# Mutating a minibinder against an SCP domain-containing protein

The target is an SCP domain-containing protein from Selaginella moellendorffii.

Target: MALAVLAVGTNCATAQHIQAFLEAHNQERMQMGVPALHWDDEVAAYSLWWTNHQKDYESCAMRHSDGPYGENLFWGSPGKEWSPHDAVKSWVDEKQHFNYEGNSCAQMCGHYTQLVWRDSTKLGCATATCPNGDTLISCNYDPPGNYIGQRPF

Starting binder: MKYFMSLSQIQRTKDGKRVYAFSIEDDDDDDDDDEETFPYFAFDDDDAEEYEEMIRALQARLSQ

This is the structural model for those sequences.
């Protein structure tokens, strides 16, 4: 409907980001047969707090927040508009390194295993653009995943 | 040339210890960019401050 399109220019910028993060996560989770994540405002507020903290006080430094959630981070260099899809795609691309039978990674795959972690049910993400134009994106997951010795699904 | 980086908690123990992994890739590479890139490295909470300083320096260089 045209009303939803018009709202994209004001409220839907945030709603568009929520949908993009959630759709990209849940597309992969559906393919793997795990339940969909749902957006959680408390987890999202946490992600927003951390990305703004890094933007405001640490020049978008990539550093985990040490909070109670699982956390995937993405940083993109200046000069490009990095999107939720860019971040989630980079995390899903790690699927190629995951060996399900051995529950092991040939290379880094921890973003992917958290993304598809069956017992995680809540998602919250945020994006910040720093003054020099780089982008920091954070997604947090509750309950956290990636426990050593446990399978993501 | 555009670059992106990813950082994740790749292992978590029930007593709260964590291992992190970091990677860097360029956004405009072709298939010839094979083993000369820095694919990733891992560190735990005991080494986190040192590796976080290195990551920040890399971000600054790539932001030029």
């Amino acid at each position: 409907m045209a009303l939803a399109v018009l709202a994209v220019g004001t409220n839907c910028a945030t709603a568009q980001h929520i949908q993009a993060f959630l759709e990209a996560h849940n597309q992969e989770r559906m393919q793997m047969g795990v339940p969909a994540l749902h957006w959680d405002d408390e987890v999202a507020a946490y992600s927003l707090w951390w990305t703004n903290h890094q933007k405001d006080y640490e020049s978008c430094a990539m550093r985990h927040s040490d909070g109670p959630y699982g956390e995937n981070l993405f940083w993109g260099s200046p000069g490009k508009e990095w999107s939720p899809h860019d971040a989630v795609k980079s995390w899903v691309d790690e699927k190629q390194h995951f060996n399900y039978e051995g529950n092991s990674c040939a290379q880094m795959c921890g973003h992917y295993t958290q993304l598809v972690w069956r017992d995680s049910t809540k998602l919250g993400c945020a994006t910040a653009t720093c003054p020099n134009g780089d982008t920091l994106i954070s997604c947090n997951y509750d309950p956290p995943g990636n426990y050593i010795g446990q399978r993501p699904f | 040339m555009k670059y992106f980086m990813s950082l994740s908690q790749i292992q978590r123990t029930k007593d709260g210890k964590r291992v992190y992994a970091f990677s860097i890739e360029d956004d405009d590479d072709d298939d010839d960019d094979d083993e000369e890139t820095f694919p990733y490295f891992a560190f735990d909470d005991d080494d986190a401050e040192e590796y976080e300083e290195m990551i920040r320096a890399l971000q600054a260089r790539l932001s030029q």

All structures and binding outcomes here are computed predictions, not measurements.

## The first strand and its neighbours

Q: Binder Ser8 hydrogen-bonds to the target's His64, Asn72 and His111, while Lys14 and Phe22 only graze the target. Does Ser8Arg/Lys14Gln/Phe22Met improve or worsen predicted binding?

A: It worsens it, and no reliable complex emerges. Arginine may be too large for serine's enclosed site.

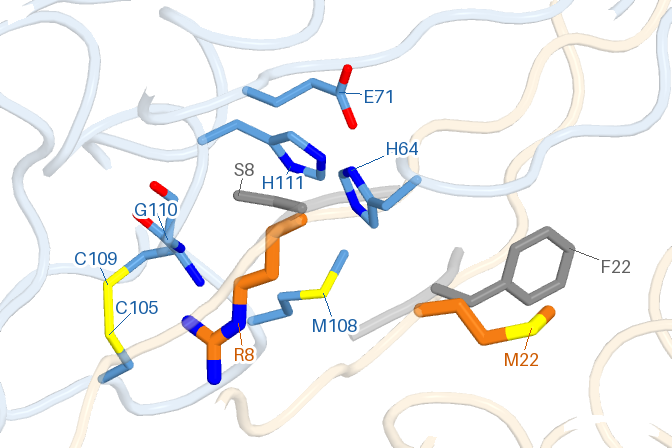
Ser8Arg and Phe22Met near target His64, Met108 and His111, with old side chains gray, new ones orange and target residues blue. Dashes in these pictures mark polar contacts in a single prediction; the text follows the consensus of the predictions, so the two can differ.

Q: Binder Ser6 touches target His111, Lys14 grazes Tyr147, and Arg18 and Asp27 form salt bridges with Asp66 and Lys80. Is Ser6Glu/Lys14Glu/Arg18Tyr/Asp27Tyr likely to make the binder stickier?

A: No, predicted binding is about unchanged. Both bridges go, and Glu6 nears the target's like-charged Glu94. Its hydrogen bond to Ser90, and Tyr27's packing on Lys80 and Trp82, may compensate.

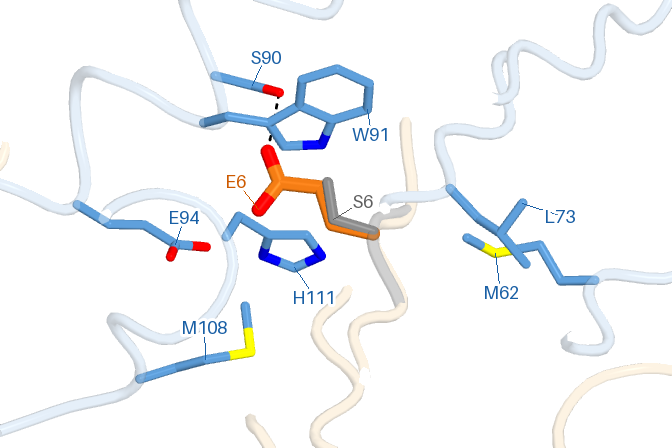
Ser6Glu near target Ser90, Glu94 and His111.

Q: Binder Lys2 lies against target Trp82, Gln9 and Tyr20 against His64, and Ser23 against Met108. Is Lys2Ile/Gln9Asn/Tyr20Val/Ser23Tyr a gain or a loss?

A: Seemingly a wash in the model. Asn9 and Tyr23 add hydrogen bonds to target Glu71 and Glu94 respectively, perhaps offsetting Tyr20's lost bond to Asp66.

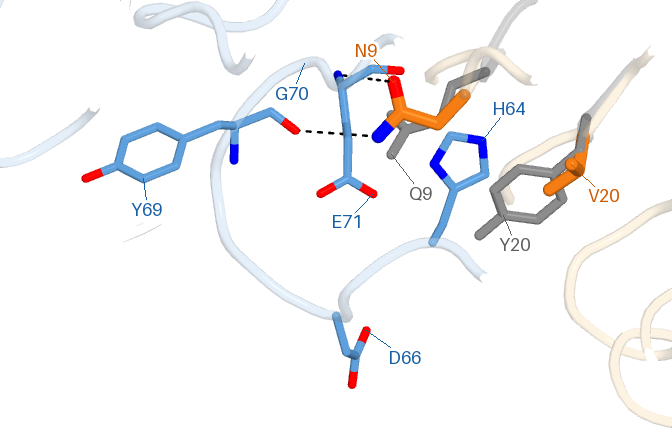
Gln9Asn and Tyr20Val near target His64, Asp66 and Glu71.

Q: Binder Phe4 packs against target Phe74 and Trp82, Leu7 against Met62 and Leu73, Arg12 against Tyr147, and Arg18 against Asp66. What is the expected effect of Phe4His/Leu7Trp/Arg12Tyr/Arg18Glu?

A: It is expected to diminish binding, and the binder's placement is uncertain. Plausibly, histidine is too polar, tryptophan too bulky, or glutamate repelled by Asp66.

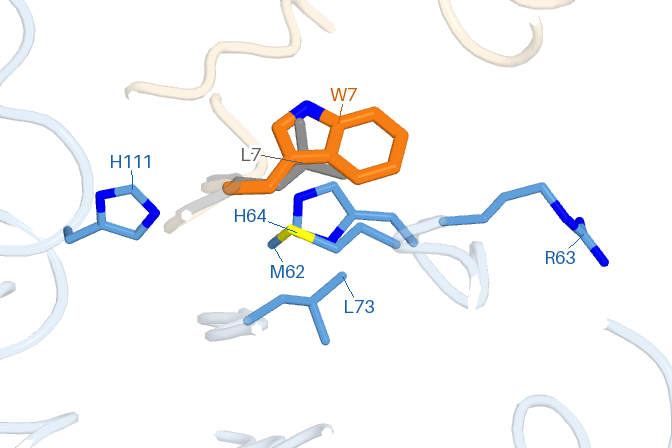
Leu7Trp near target Met62, His64 and Leu73.

Q: Binder Tyr3 pairs its backbone with target Ser77, Ser6 touches His111, and Glu52 touches Arg63. With Tyr3Arg/Ser6Asn/Glu52Ala, does the binder hold on any differently?

A: Not really, by prediction, although the complex is too uncertain to show why. The starting binder remains the running best.

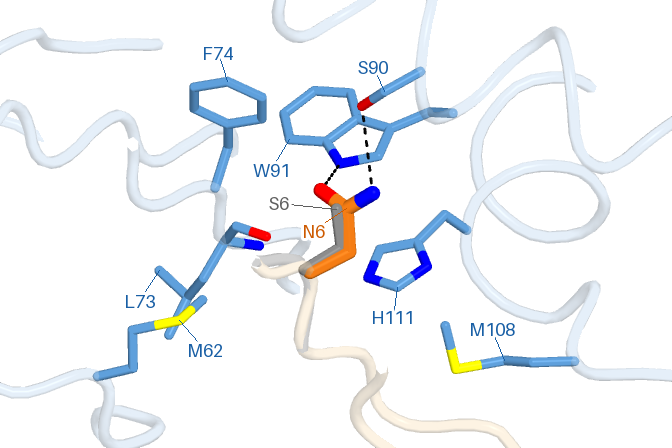
Ser6Asn near target Ser90, Trp91 and His111.

## Around the target's Gly110 and Asn146

Q: Binder Ile10 touches target Gly110, Ser23 touches Met108, and Arg12 bonds to the backbones of Tyr69, Asn146 and Ile148. Does Ile10Asn/Arg12Val/Ser23Leu improve or worsen predicted binding?

A: Neither; it looks neutral. Asn10 meets target Ile148, Leu23 stays on Met108, and Val12 keeps only Tyr147. Binder Gln11 takes over backbone pairing with Asn146, possibly cushioning the change.

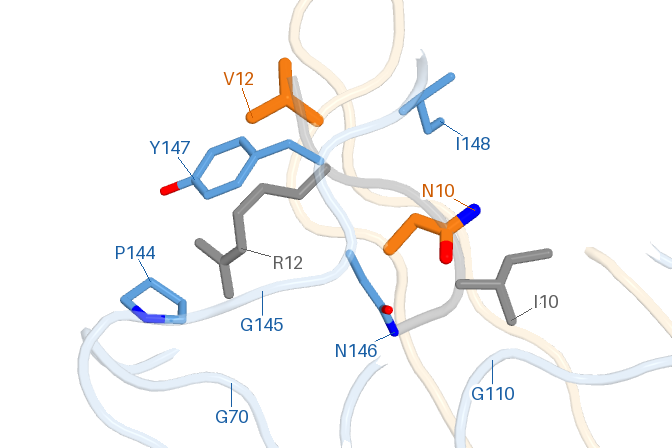
Arg12Val and Ile10Asn near target Gly110, Tyr147 and Ile148.

Q: Binder Ala21, on the second strand, rests against target Met108. Is Ala21Glu likely to make the binder stickier?

A: Yes, it is predicted to be far stickier, and becomes the running best. Glu21 keeps the packing and hydrogen-bonds to the backbone of target Cys109 and Gly110. Its carboxylate probably accepts bonds from backbone NH groups, an anchor that alanine's methyl cannot provide.

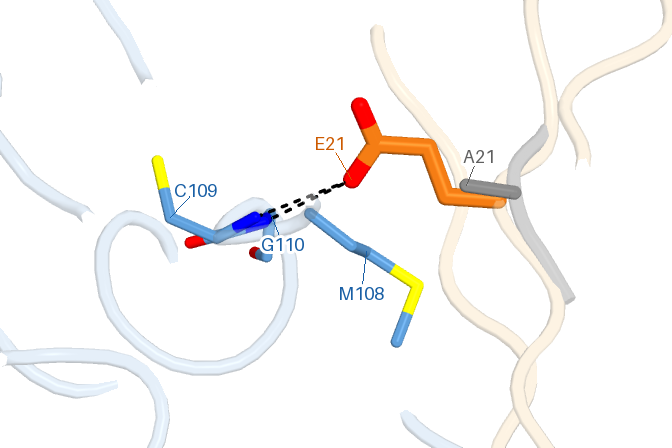
Ala21Glu near target Met108, Cys109 and Gly110.

Q: Binder Met5 packs against target Met62 and Trp75, Gln11 pairs with Asn146 and Ile148, Arg18 bridges to Asp66, and Ala42 has no lasting contact. Is Met5Leu/Gln11Ile/Arg18Tyr/Ala42Gln a gain or a loss?

A: Seemingly a loss for predicted binding. Leu5 and Ile11 preserve the backbone pairing, and Gln42 stays clear. Tyr18 gives up the salt bridge, a possible cause, though an earlier neutral design also carries it.

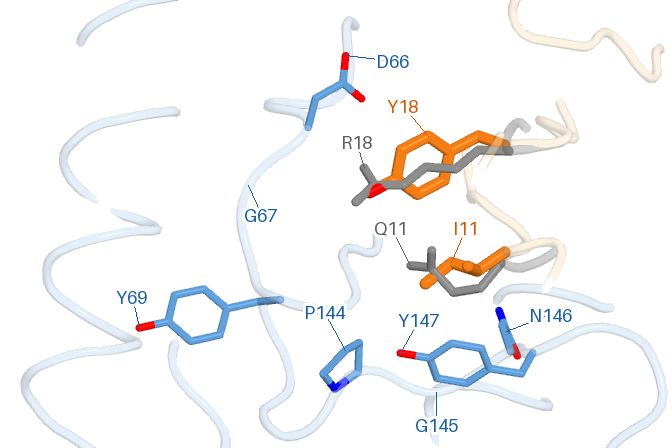
Gln11Ile and Arg18Tyr near target Asp66, Asn146 and Tyr147.

## The helix and the flanks of the sheet

Q: Binder Ser6 now bonds to target Ser90, while on the helix Glu52 touches Arg63 and Arg56 grazes Glu58. What is the expected effect of Ser6Asp/Glu52Asp/Arg56Lys?

A: It is expected to diminish binding, although Asp6 bonds to target Ser90 and Trp91, and Lys56 bridges to Glu58. Repulsion between Asp6 and target Glu94 could contribute, but an earlier design tolerates Glu6, so the cause is unclear.

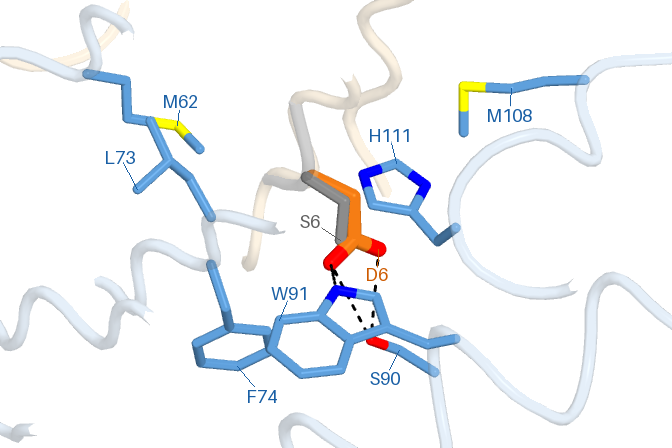
Ser6Asp near target Ser90, Trp91 and His111.

Q: Binder Phe4 packs against target Phe74, Glu21 bonds to Cys109 and Gly110, and Gln59 to the backbone of Cys60 and Met62. With Phe4Tyr/Glu21Ala/Gln59Met, does the binder hold on any differently?

A: Yes, its predicted hold is far weaker, with no dependable placement. Undoing Ala21Glu could suffice to explain this, and methionine also lacks Gln59's hydrogen-bonding amide.

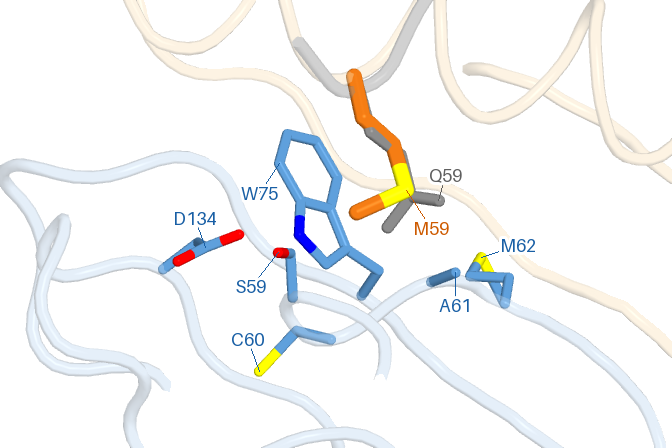
Gln59Met near target Cys60, Met62 and Trp75.

Q: Binder Arg18 bridges to target Asp66, Asp27 bridges to Lys80, and Ile55 brushes Met62. Does Arg18Lys/Asp27Arg/Ile55Leu improve or worsen predicted binding?

A: It worsens it greatly. Lys18 keeps its bridge and Leu55 packs against Met62, but the binder shifts and Tyr3 unpairs from target Ser77. Arg27 may be repelled by Lys80.

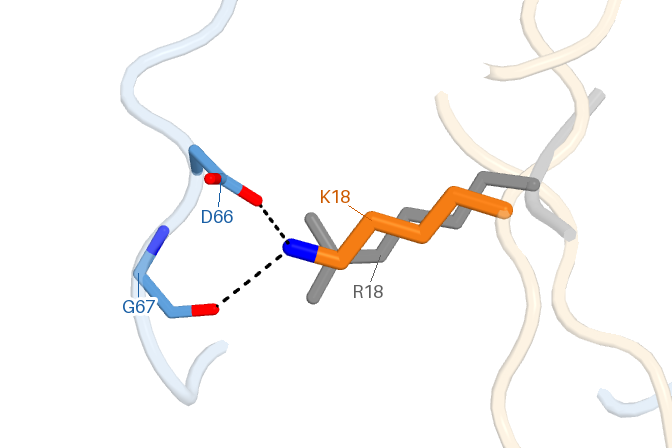
Arg18Lys near target Asp66 and Gly67.

Q: Binder Tyr3 pairs with target Ser77, Glu21 bonds to Cys109 and Gly110, Ser23 touches Met108, and Glu52 touches Arg63. Is Tyr3Ala/Glu21Asp/Ser23Glu/Glu52Ala likely to make the binder stickier?

A: No, it is predicted to be far less sticky, and no trustworthy complex forms. Aspartate keeps the charge but may be too short to reach the target's backbone, though the other mutations could share the blame.

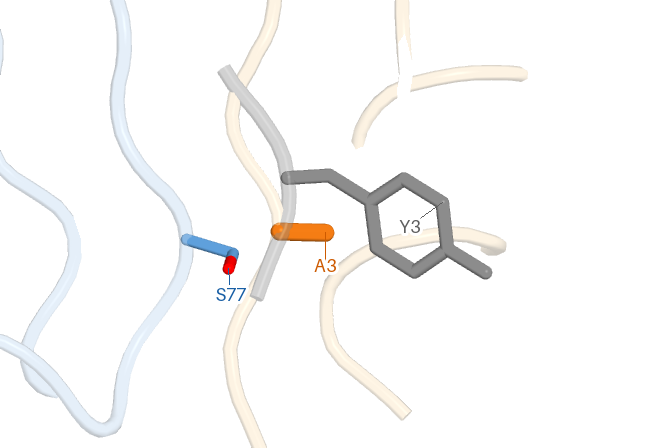
Tyr3Ala near target Ser77.

## Across the binder's sheet

Q: Binder Ser8 sits against target Gly110 and His111, Asp27 bridges to Lys80, and Tyr40 packs against Gln107 and Met108. Is Ser8Ala/Asp27Tyr/Tyr40Glu a gain or a loss?

A: It is a predicted gain, and all three mutations enter the running best. Ala8 keeps its packing, Tyr27 lies on target Lys80 and Trp82, and Glu40 retains Met108. Alanine may suit the tight site, or tyrosine the aromatic neighbour, but neither is tested alone.

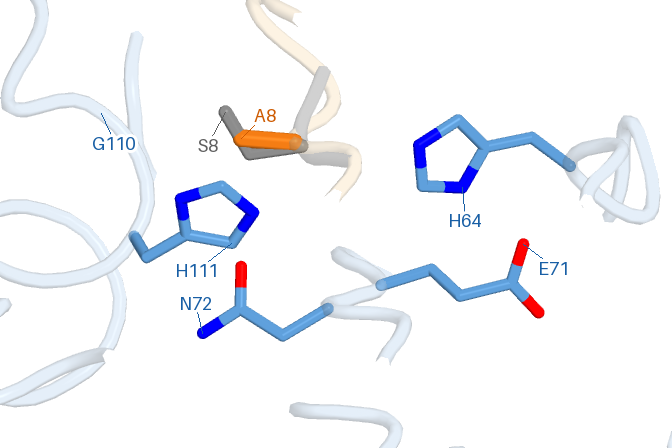
Ser8Ala near target His64, Gly110 and His111.

Q: Binder Ser6 touches target His111, Glu21 bonds to Gly110, and Leu62 packs against Trp75. What is the expected effect of Ser6Asp/Glu21Arg/Leu62Phe?

A: It is expected to diminish binding sharply, leaving the placement unresolved. Arginine donates hydrogen bonds where Glu21 apparently accepts them, a likely contributor.

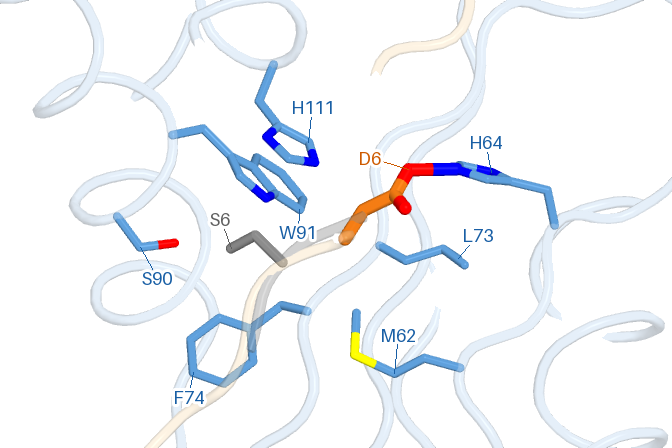
Ser6Asp near target Ser90, Trp91 and His111.

Q: Binder Glu21 packs against target Met108 and bonds to Gly110. With Glu21Ile alone, does the binder hold on any differently?

A: Yes, the modelled hold is far weaker. Ile21 makes no lasting contact, and binder Lys2 and Ser6 also lose packing. A hydrophobic side chain apparently cannot replace the polar anchor.

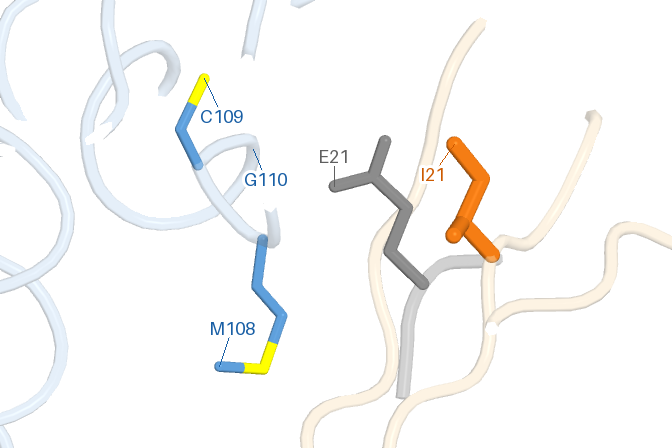
Glu21Ile near target Met108, Cys109 and Gly110.

Q: Binder Phe4 packs against target Phe74 and Trp82, Ser6 touches His111, Ala42 grazes Met108, and Gln59 bonds to Cys60 and Met62. Does Phe4Val/Ser6Tyr/Ala42Arg/Gln59Gly improve or worsen predicted binding?

A: It worsens it. Gly59 loses contact and the binder shifts, with Val4 pairing with target Ser77 and Tyr6 with Trp75. The first strand seems to slip by one residue, perhaps because its side chains no longer fit their original sites.

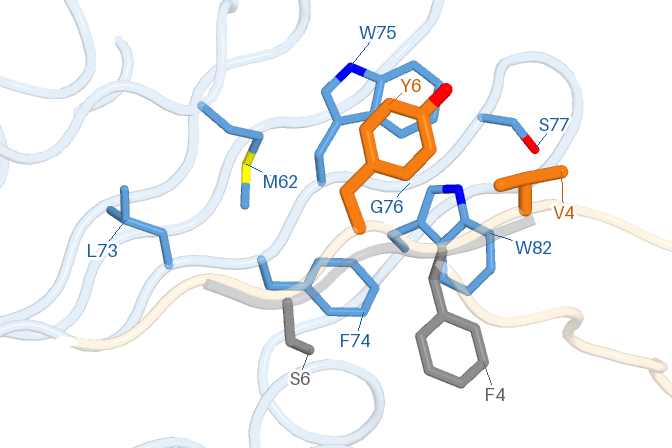
Phe4Val and Ser6Tyr near target Phe74, Trp75 and Ser77.

Q: Binder Gln9 touches target His64, Ile10 and Gln11 lie along Asn146 to Ile148, and Glu52 touches Arg63. Is Gln9Tyr/Ile10Trp/Gln11Ile/Glu52His likely to make the binder stickier?

A: Yes, it is predicted to be stickier, and becomes the running best. Tyr9 adds packing on target Glu71, Trp10 extends to Cys109, Gly110 and Thr113, and His52 hydrogen-bonds to Arg63. Ile11 keeps the backbone pairing. The aromatic rings plausibly cover more surface, though no single mutation can take the credit.

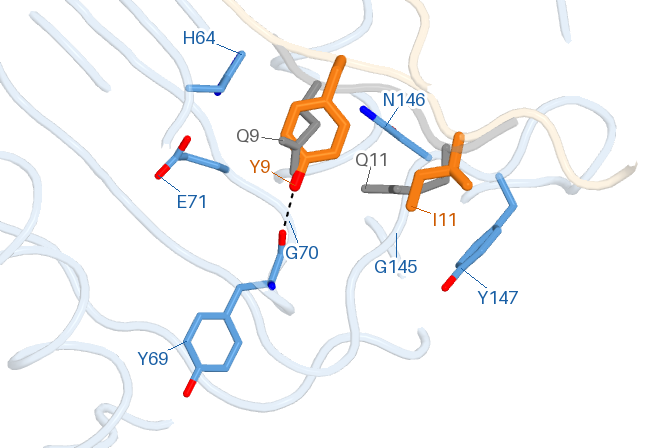
Gln11Ile and Gln9Tyr near target His64, Glu71 and Tyr147.

## The whole interface

The best design carries Ser8Ala/Gln9Tyr/Ile10Trp/Gln11Ile/Ala21Glu/Asp27Tyr/Tyr40Glu/Glu52His. It is predicted to bind far better than the start, with a confidently modelled interface.

Final binder: MKYFMSLAYWIRTKDGKRVYEFSIEDYDDDDDDDEETFPEFAFDDDDAEEYHEMIRALQARLSQ

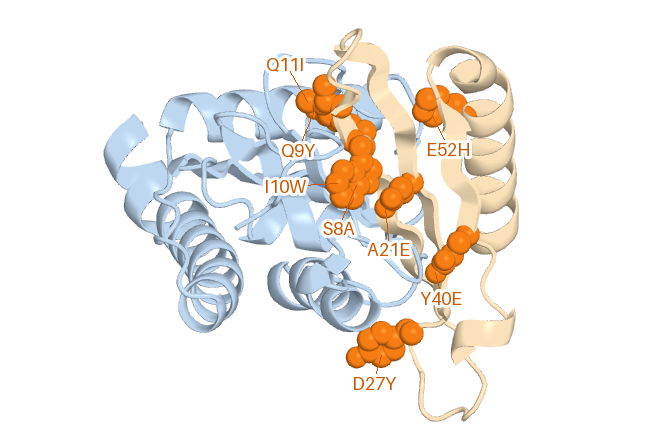
The final complex, with the target pale blue, the binder pale orange and mutated side chains as orange spheres.

The predictions favor a first strand whose backbone pairs with target Ser77, Trp75, Leu73, Asn146 and Ile148. Along it, they favor hydrophobic binder residues at 4, 5 and 7, small ones at 6 and 8, and aromatics at 9 and 10. Binder Arg18 meets target Asp66, Tyr27 covers Lys80 and Trp82, and Gln59 bonds to the backbone of Cys60 and Met62. These preferences come from combined mutations and are tentative.

The firmest preference is glutamate at binder position 21, reaching the target's backbone at Cys109 and Gly110. The predictions argue against replacing it and, less certainly, against bulk at binder positions 6 to 8 or positive charge at 27.